# Side-chain substitutions in a minibinder for a YchJ family protein

Our target was a YchJ family protein from Spirosomataceae.

Target sequence: MTSTCFCGSTLPFDECCGNIISGKRTAVTALELMKSRYSAYCVVAGDYLIATTHSSKRAQFDKASIEQWAKESQWKGLKIISTAKGSALDSQGEVAFQALYIDESKKSRVHYEHSLFVKEHNQWFYLSGKTIAINRNDDCPCGSGKKYKKCCGA

Starting minibinder sequence: NDEREIRKLLRLAAEQEDFMQIFHFFPILKRLAKKTGDKKLSRMLDKFSETLEIEEFKREIEEYLKQ

This is the structural model for those sequences.
């Protein structure tokens, strides 16, 4: 089987997020941008992550720190929970997603985030994100069948 | 120097509003804590990794930076 893009699409990386990260094409929707940023963590594209962060928030980022963290994380998957706005005709967008990874201390983590995106000069940017709490008694988002408190939330 | 780098990265981490953006700084901070033998920093980082209590971590950063 041909490997598919990290974002979970059926396309190969080079035909999906890789085209966006390399600049061969621009993300048309907030969701495309969010997916490309997840894939950028997977391939440690720190310059892309900074460039696609809105200018009002860019000074808070440190390339060396982002790239080191991305390298030391083992990326396990992306799940899109919901979107609001963010179409090609919109100038604002929202995406709720869960990113699964194993951190540098070998702990399994689920990052559940509601992210805000803005489009300026026909380019989408990540603006900010807020962590969404996972109920300890809910099924773990990783799909293990265990409750969160006995799995990624242990 | 390492202590100046630790302080810089802690200030950046304190500006973040979500767990993943805070965790961006942890690999380098943990290495510097080990390299410099800074047990207080190591305990702060381990505690946040376990509790995810953002406001408590920010308060601990403020205390650390006053030293």
């Amino acid at each position: 089987m041909t490997s598919t893009c990290f974002c979970g699409s059926t396309l190969p990386f080079d035909e999906c997020c890789g085209n966006i990260i390399s600049g061969k094409r621009t993300a048309v929707t907030a969701l495309e941008l969010m997916k490309s940023r997840y894939s950028a963590y997977c391939v440690v594209a720190g310059d892309y992550l900074i460039a696609t962060t809105h200018s009002s928030k860019r000074a808070q980022f440190d390339k060396a720190s982002i790239e080191q963290w991305a390298k030391e994380s083992q990326w396990k998957g992306l799940k899109i929970i919901s979107t609001a706005k963010g179409s090609a005709l919109d100038s604002q967008g929202e995406v709720a997603f869960q990113a699964l990874y194993i951190d540098e201390s070998k702990k399994s983590r689920v990052h559940y985030e509601h992210s805000l995106f803005v489009k300026e000069h026909n380019q989408w940017f990540y603006l900010s994100g807020k962590t969404i709490a996972i109920n300890r008694n809910d099924d773990c988002p990783c799909g293990s069948g265990k409750k969160y408190k006995k799995c990624c939330g242990a | 120097n390492d202590e100046r780098e630790i302080r810089k990265l802690l200030r950046l981490a304190a500006e973040q509003e979500d767990f993943m953006q805070i965790f961006h700084f942890f690999p380098i901070l943990k290495r510097l804590a080990k390299k410099t033998g800074d047990k207080k920093l190591s305990r702060m980082l381990d505690k946040f990794s376990e509790t995810l209590e953002i406001e408590e971590f920010k308060r601990e950063i403020e205390e650390y930076l006053k030293q």

Every structure and every effect on binding described here was predicted by computation rather than measured.

## Trial 1: M20Q

Swapping in M20Q, in the binder's second helix, was predicted to leave a weaker binder than the template, meaning the best design so far, here the starting one. The methionine had nestled against the target's Y41, W69 and H111, whereas the glutamine variant could not be placed reliably on the target. The two side chains are similar in length, so the likely trouble was a polar amide among aromatic rings. M20 stayed.

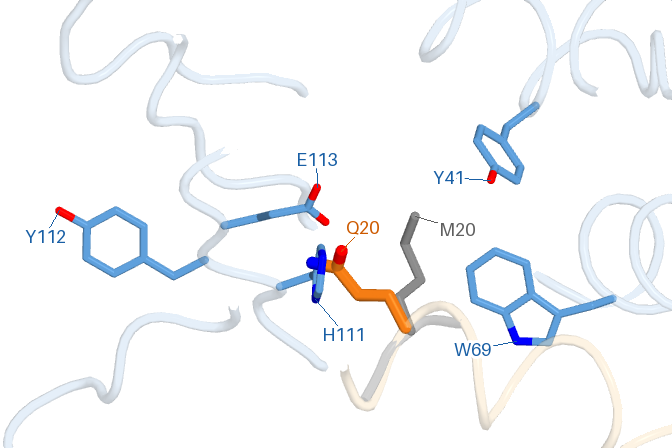
M20Q overlaid on the template's pose near target Y41, W69 and H111, with the old side chain gray, the new one orange and target residues blue. Each close-up shows one of several predicted models, with close polar atoms joined by dashes; the text follows the consensus of the predictions, so the two can differ.

## Trial 2: K8Y

K8Y, in the first helix, was predicted to reduce affinity compared with the template. The lysine had only grazed the target's D62, yet with tyrosine no dependable binding arrangement emerged. Perhaps a positive charge near that aspartate helped even without close contact, or perhaps the ring fitted poorly. The template kept its lysine.

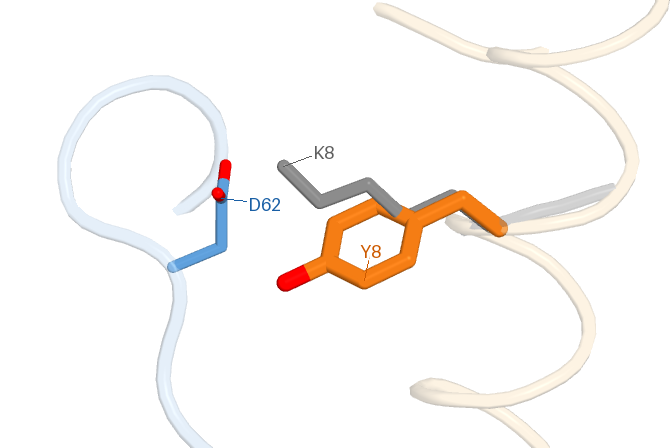
K8Y overlaid on the template's pose, beside target D62.

## Trial 3: F25Y

Introduced into the second helix, F25Y compromised the computed affinity and was set aside. The phenylalanine had rested against the target's S65, and after the substitution the binder's placement became uncertain. Notice that tyrosine adds only a hydroxyl, which may have found neither room nor a hydrogen-bond partner.

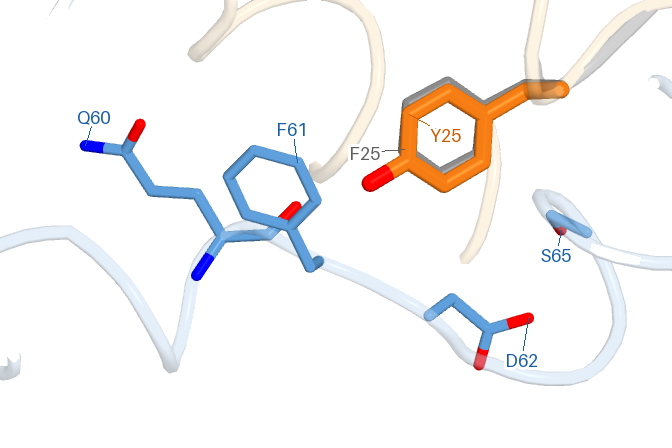
F25Y overlaid on the template's pose, with target Q60, F61, D62 and S65.

## Trial 4: F19Q

Against the target, the F19Q form performed far better than the template in the predictions. At the start of the second helix, phenylalanine had leaned on the target's T131. Glutamine kept that contact and added a hydrogen bond to T131 from its own backbone, while the binder's E15 came to rest against the target's Q60.

Since the new bond came from the main chain, the gain may have reflected how this stretch settled onto the target more than any need for an amide. This variant became the template.

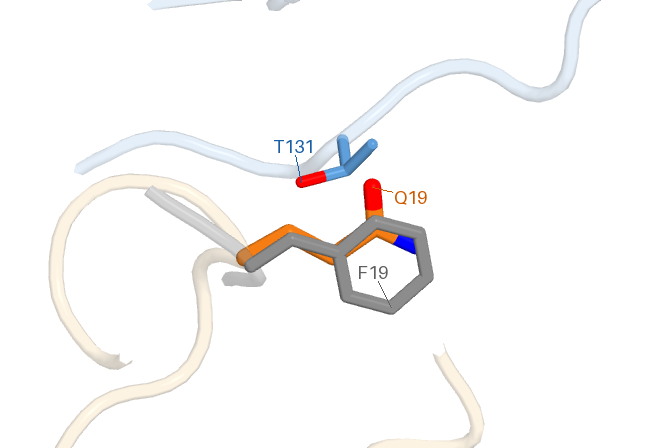
F19Q beside target T131.

## Trial 5: R31P

What R31P did to modelled binding, relative to the template, was reduce it sharply. The arginine had only brushed the target's Q68, and proline made no lasting contact, so the contacts hardly explain so large a loss. But position 31 lay in the second helix, and proline lacks the backbone hydrogen that helical bonding needs. It plausibly distorted the helix bearing much of the interface. R31 was retained.

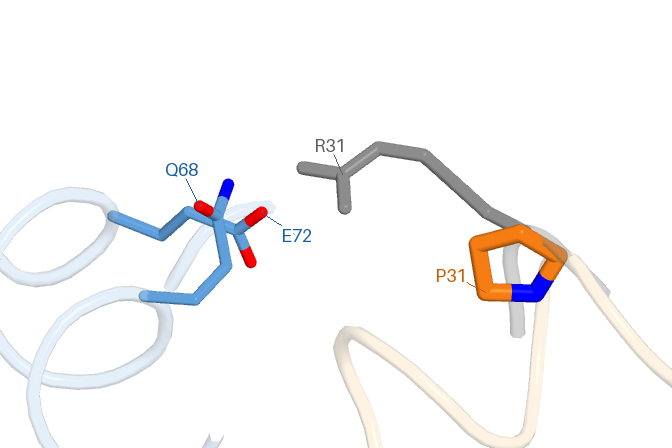
R31P with target Q68 and E72.

## Trial 6: E15K

The E15K variant's affinity was estimated to be higher than the template's. Both glutamate and lysine, in the first helix, lay against the target's Q60, so the contacts offered no clear reason. One possibility is that removing a negative charge helped near a target loop that also carried the acidic D62. E15K joined F19Q in the template.

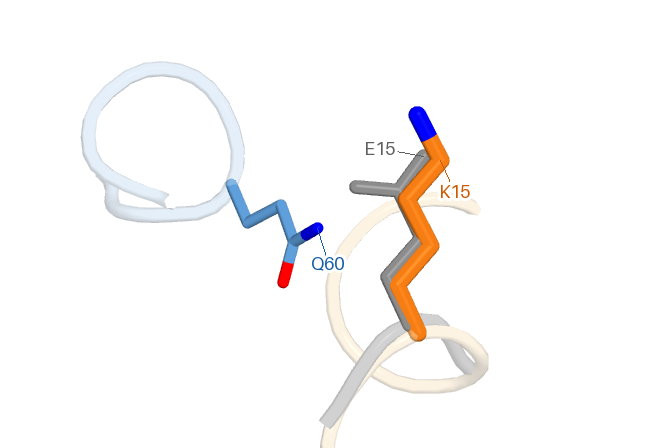
E15K beside target Q60.

## Trial 7: I28Y

Swapping in I28Y left a weaker binder, by the prediction. Isoleucine, in the second helix, had sat against A64 and S65 on a target helix, and tyrosine touched these and Q68 as well. So reaching more of the target did not help. A compact aliphatic group may simply have matched those small residues better than a long, polar-tipped ring. I28 stayed.

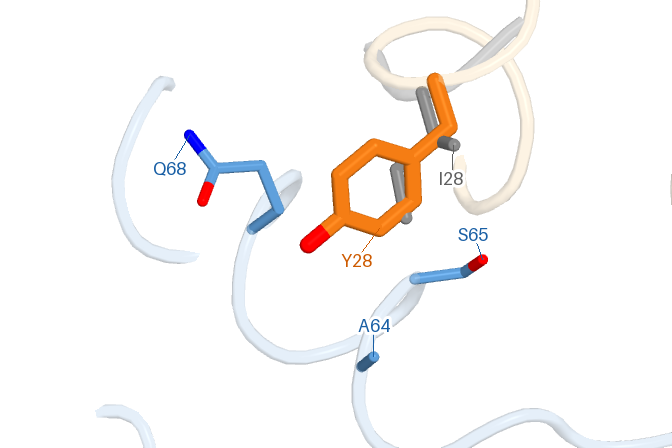
I28Y with target A64, S65 and Q68.

## Trial 8: H24Y

Compared with the template, H24Y was predicted to reduce affinity greatly. From the second helix, histidine had hydrogen-bonded to the target's Y41 and was tucked among Y41, F61, I66 and W69. With tyrosine, the complex had no convincing structure. The natural inference is that this site could not accommodate a larger ring, and the substitution was dropped.

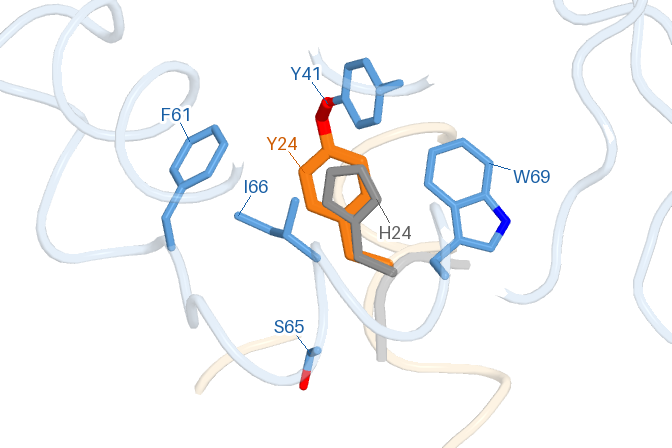
H24Y among target Y41, F61, I66 and W69.

## Trial 9: L12F

Placed in the first helix, L12F gave a poorer predicted affinity. Leucine had lain against the target's Q60. Phenylalanine kept that contact and reached D62, while the binder's I28 picked up the target's Q68. The added contacts do not explain the loss, though a nonpolar ring may have been an unsuitable neighbour for a charged aspartate. The template kept L12.

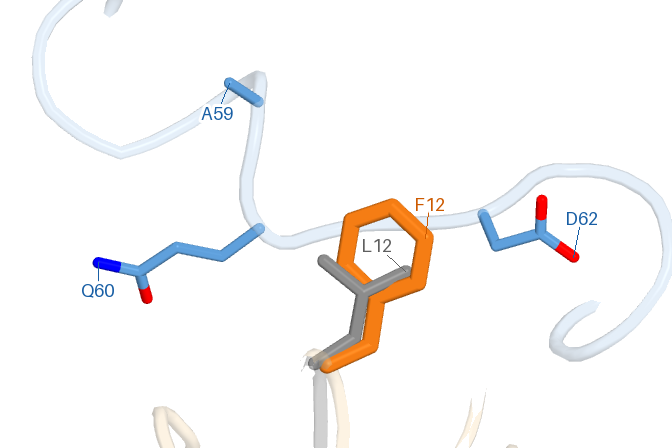
L12F with target A59, Q60 and D62.

## Trial 10: K8R, D18N and K30R

The form carrying K8R, D18N and K30R performed better than the template in the modelling. Take them in turn. In the first helix, R8 formed a salt bridge with the target's D62, which lysine had scarcely reached. In the following loop, D18 had held a negative charge close to the target's E113. The neutral N18 instead hydrogen-bonded to E113 and to the backbone of target G129, and lay against target H111. In the second helix, R30 kept the lysine's salt bridge with the target's E104.

Nearby, the binder's Q16 gained contact with target F61, and its E17 met target S128 and hydrogen-bonded to the G129 backbone. Relief of charge repulsion is an attractive explanation, but the substitutions arrived together and none can take the credit alone. All three entered the template.

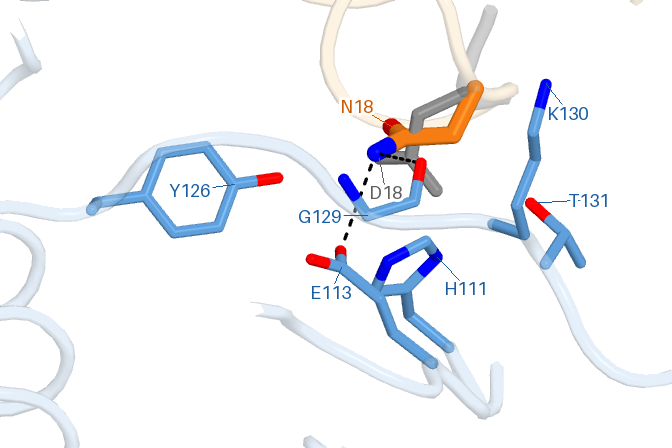
D18N with target H111, E113 and G129.

## Trial 11: R30Q

What R30Q did to predicted binding was essentially nothing. The salt bridge to the target's E104 gave way to a glancing touch, and the binder's I28 lost contact with target Q68. That bridge apparently contributed little, as often happens when water competes for the charges. With no gain, the template kept R30.

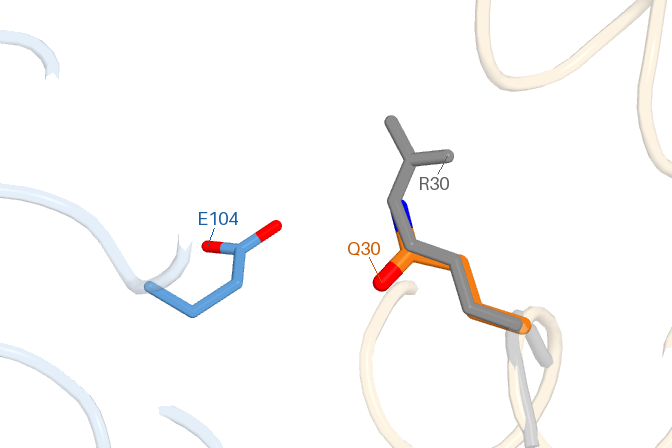
R30Q beside target E104.

## Trial 12: Q19F

The Q19F variant, restoring the original residue, had an estimated affinity close to the template's. Phenylalanine gave up the backbone hydrogen bond to the target's T131 but lay against both T131 and H111.

Now recall how large the predicted gain from F19Q had been. The substitutions adopted since then, including the neighbouring N18, may have secured this region and made position 19 less decisive. A substitution's worth can depend on the sequence around it. Q19 remained.

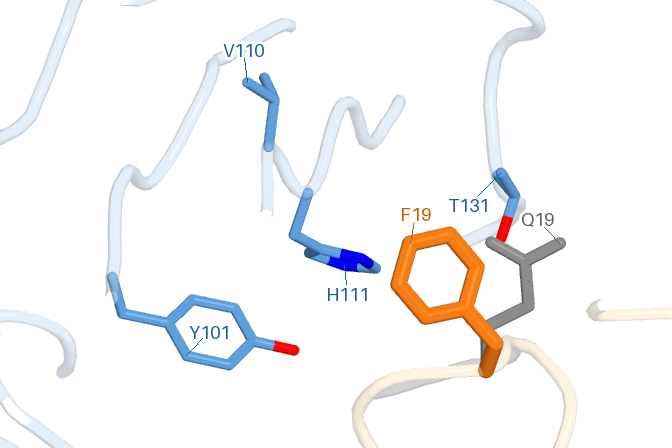
Q19F with target Y101, H111 and T131.

## Trial 13: H24P

Swapping in H24P was predicted to leave an equally good binder. Proline stayed against the target's I66 and W69 but lost F61 and Y41, hydrogen bond included. Elsewhere, binder M20 gained target W75, while binder F25 and I28 parted from target S65 and Q68, respectively.

Why was proline tolerated here and not at position 31? Possibly its compact ring fitted the site, and a place nearer the start of the helix was more forgiving. The template was unchanged.

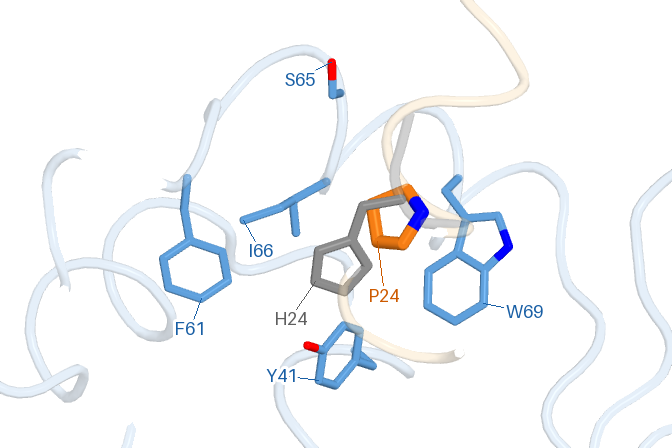
H24P among target Y41, F61, I66 and W69.

## Trial 14: H24E

H24E, compared with the template, was predicted to preserve affinity. Glutamate kept a hydrogen bond to the target's Y41 and contact with I66 and W69, though not F61. Again the binder's F25 and I28 let go of target S65 and Q68. Histidine, proline and glutamate differ widely in chemistry yet fared alike, which suggests that tyrosine's problem had been its bulk. H24 stayed.

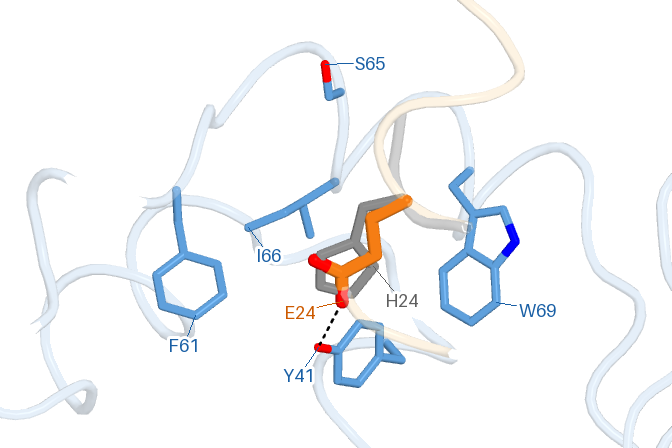
H24E among target Y41, F61, I66 and W69.

## Trial 15: M20F, H24E and L52N

Introduced together, M20F, H24E and L52N gave a computed affinity that was conserved. F20 kept the methionine's target partners, Y41, W69 and H111, and extended to W75 and Y101. E24 made the same contacts as it had alone, and binder F25 again lost target S65. In a binder loop, position 52 only skimmed the target's R109, whether leucine or asparagine.

The aromatic cluster thus seemed to accept another hydrophobic side chain, although offsetting effects cannot be excluded. None of these substitutions was carried forward.

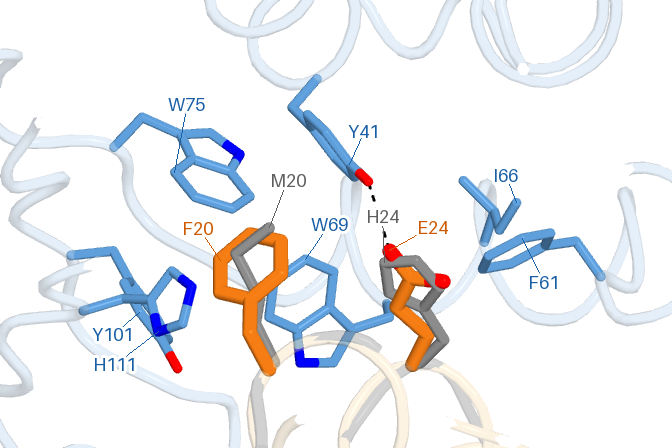
H24E and M20F with target Y41, I66, W69, W75, Y101 and H111.

## Trial 16: K40E

The K40E form performed on a par with the template in the predictions. Neither lysine nor glutamate at this third-helix position made persistent contact with the target, which is probably why even a charge reversal passed unnoticed. K40 was kept.

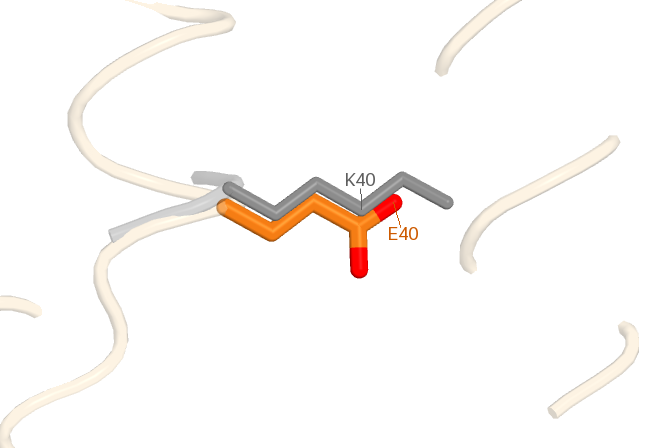
K40E, with no target residue near enough to be drawn.

## Trial 17: K15N

K15N did essentially nothing to modelled binding and was not adopted. Asparagine lay against the target's Q60 as lysine had, although the binder's Q16 lost touch with target F61. Since a neutral residue served as well as a positive one, the earlier benefit of E15K probably came from removing the glutamate.

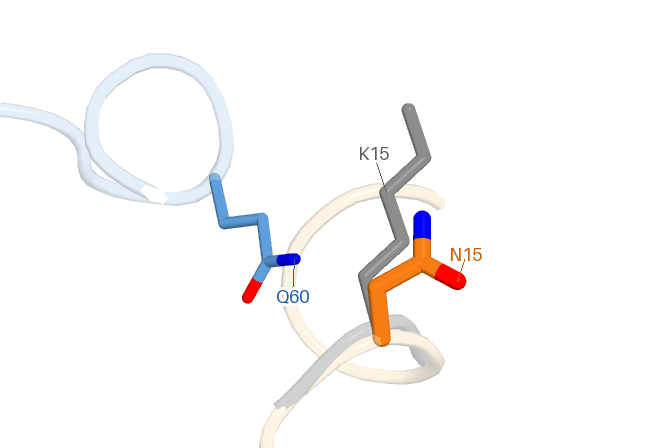
K15N beside target Q60.

## The best design: K8R, E15K, D18N, F19Q and K30R

The template established in trial 10 was the best overall. It was predicted to bind far better than the starting design, and its interface was modelled with confidence.

Final sequence: NDEREIRRLLRLAAKQENQMQIFHFFPILRRLAKKTGDKKLSRMLDKFSETLEIEEFKREIEEYLKQ

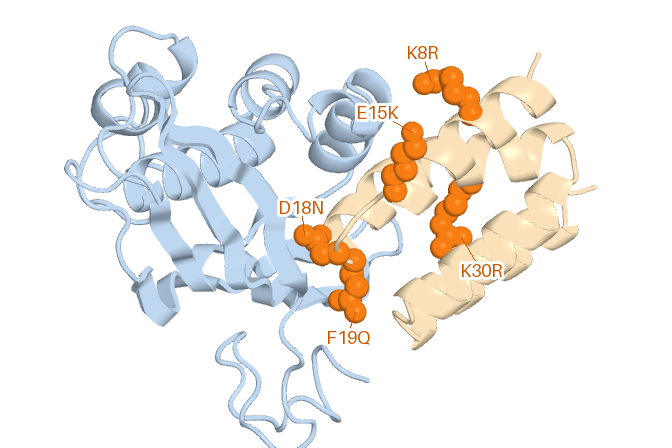
The whole final complex, with the target pale blue, the binder pale orange and the side chains that differ from the start as orange spheres.

So what did this target want from a binder? The predictions favored a largely hydrophobic face on the second helix, where M20, F23, H24 and P27 gathered around the target's W69. Binder position 20 suited methionine or, in combination, phenylalanine, while position 24 accepted varied residues smaller than tyrosine. F25 and I28 were each preferred to tyrosine against the target helix running through A64, S65 and Q68.

Around that core, the predictions favored polar partners. These included a backbone hydrogen bond from binder position 19 to target T131 and, tested only within a group, a neutral N18 by target E113 and R8 opposite target D62. Next to target Q60, they favored leucine at binder position 12 and a positive or neutral residue at 15. The salt bridge from position 30 appeared dispensable.

The things to avoid in the binder, by these predictions, were tyrosine at 8, 25, 28 and especially 24, phenylalanine at 12, glutamate at 15, a polar glutamine at 20, and proline within the helix at 31.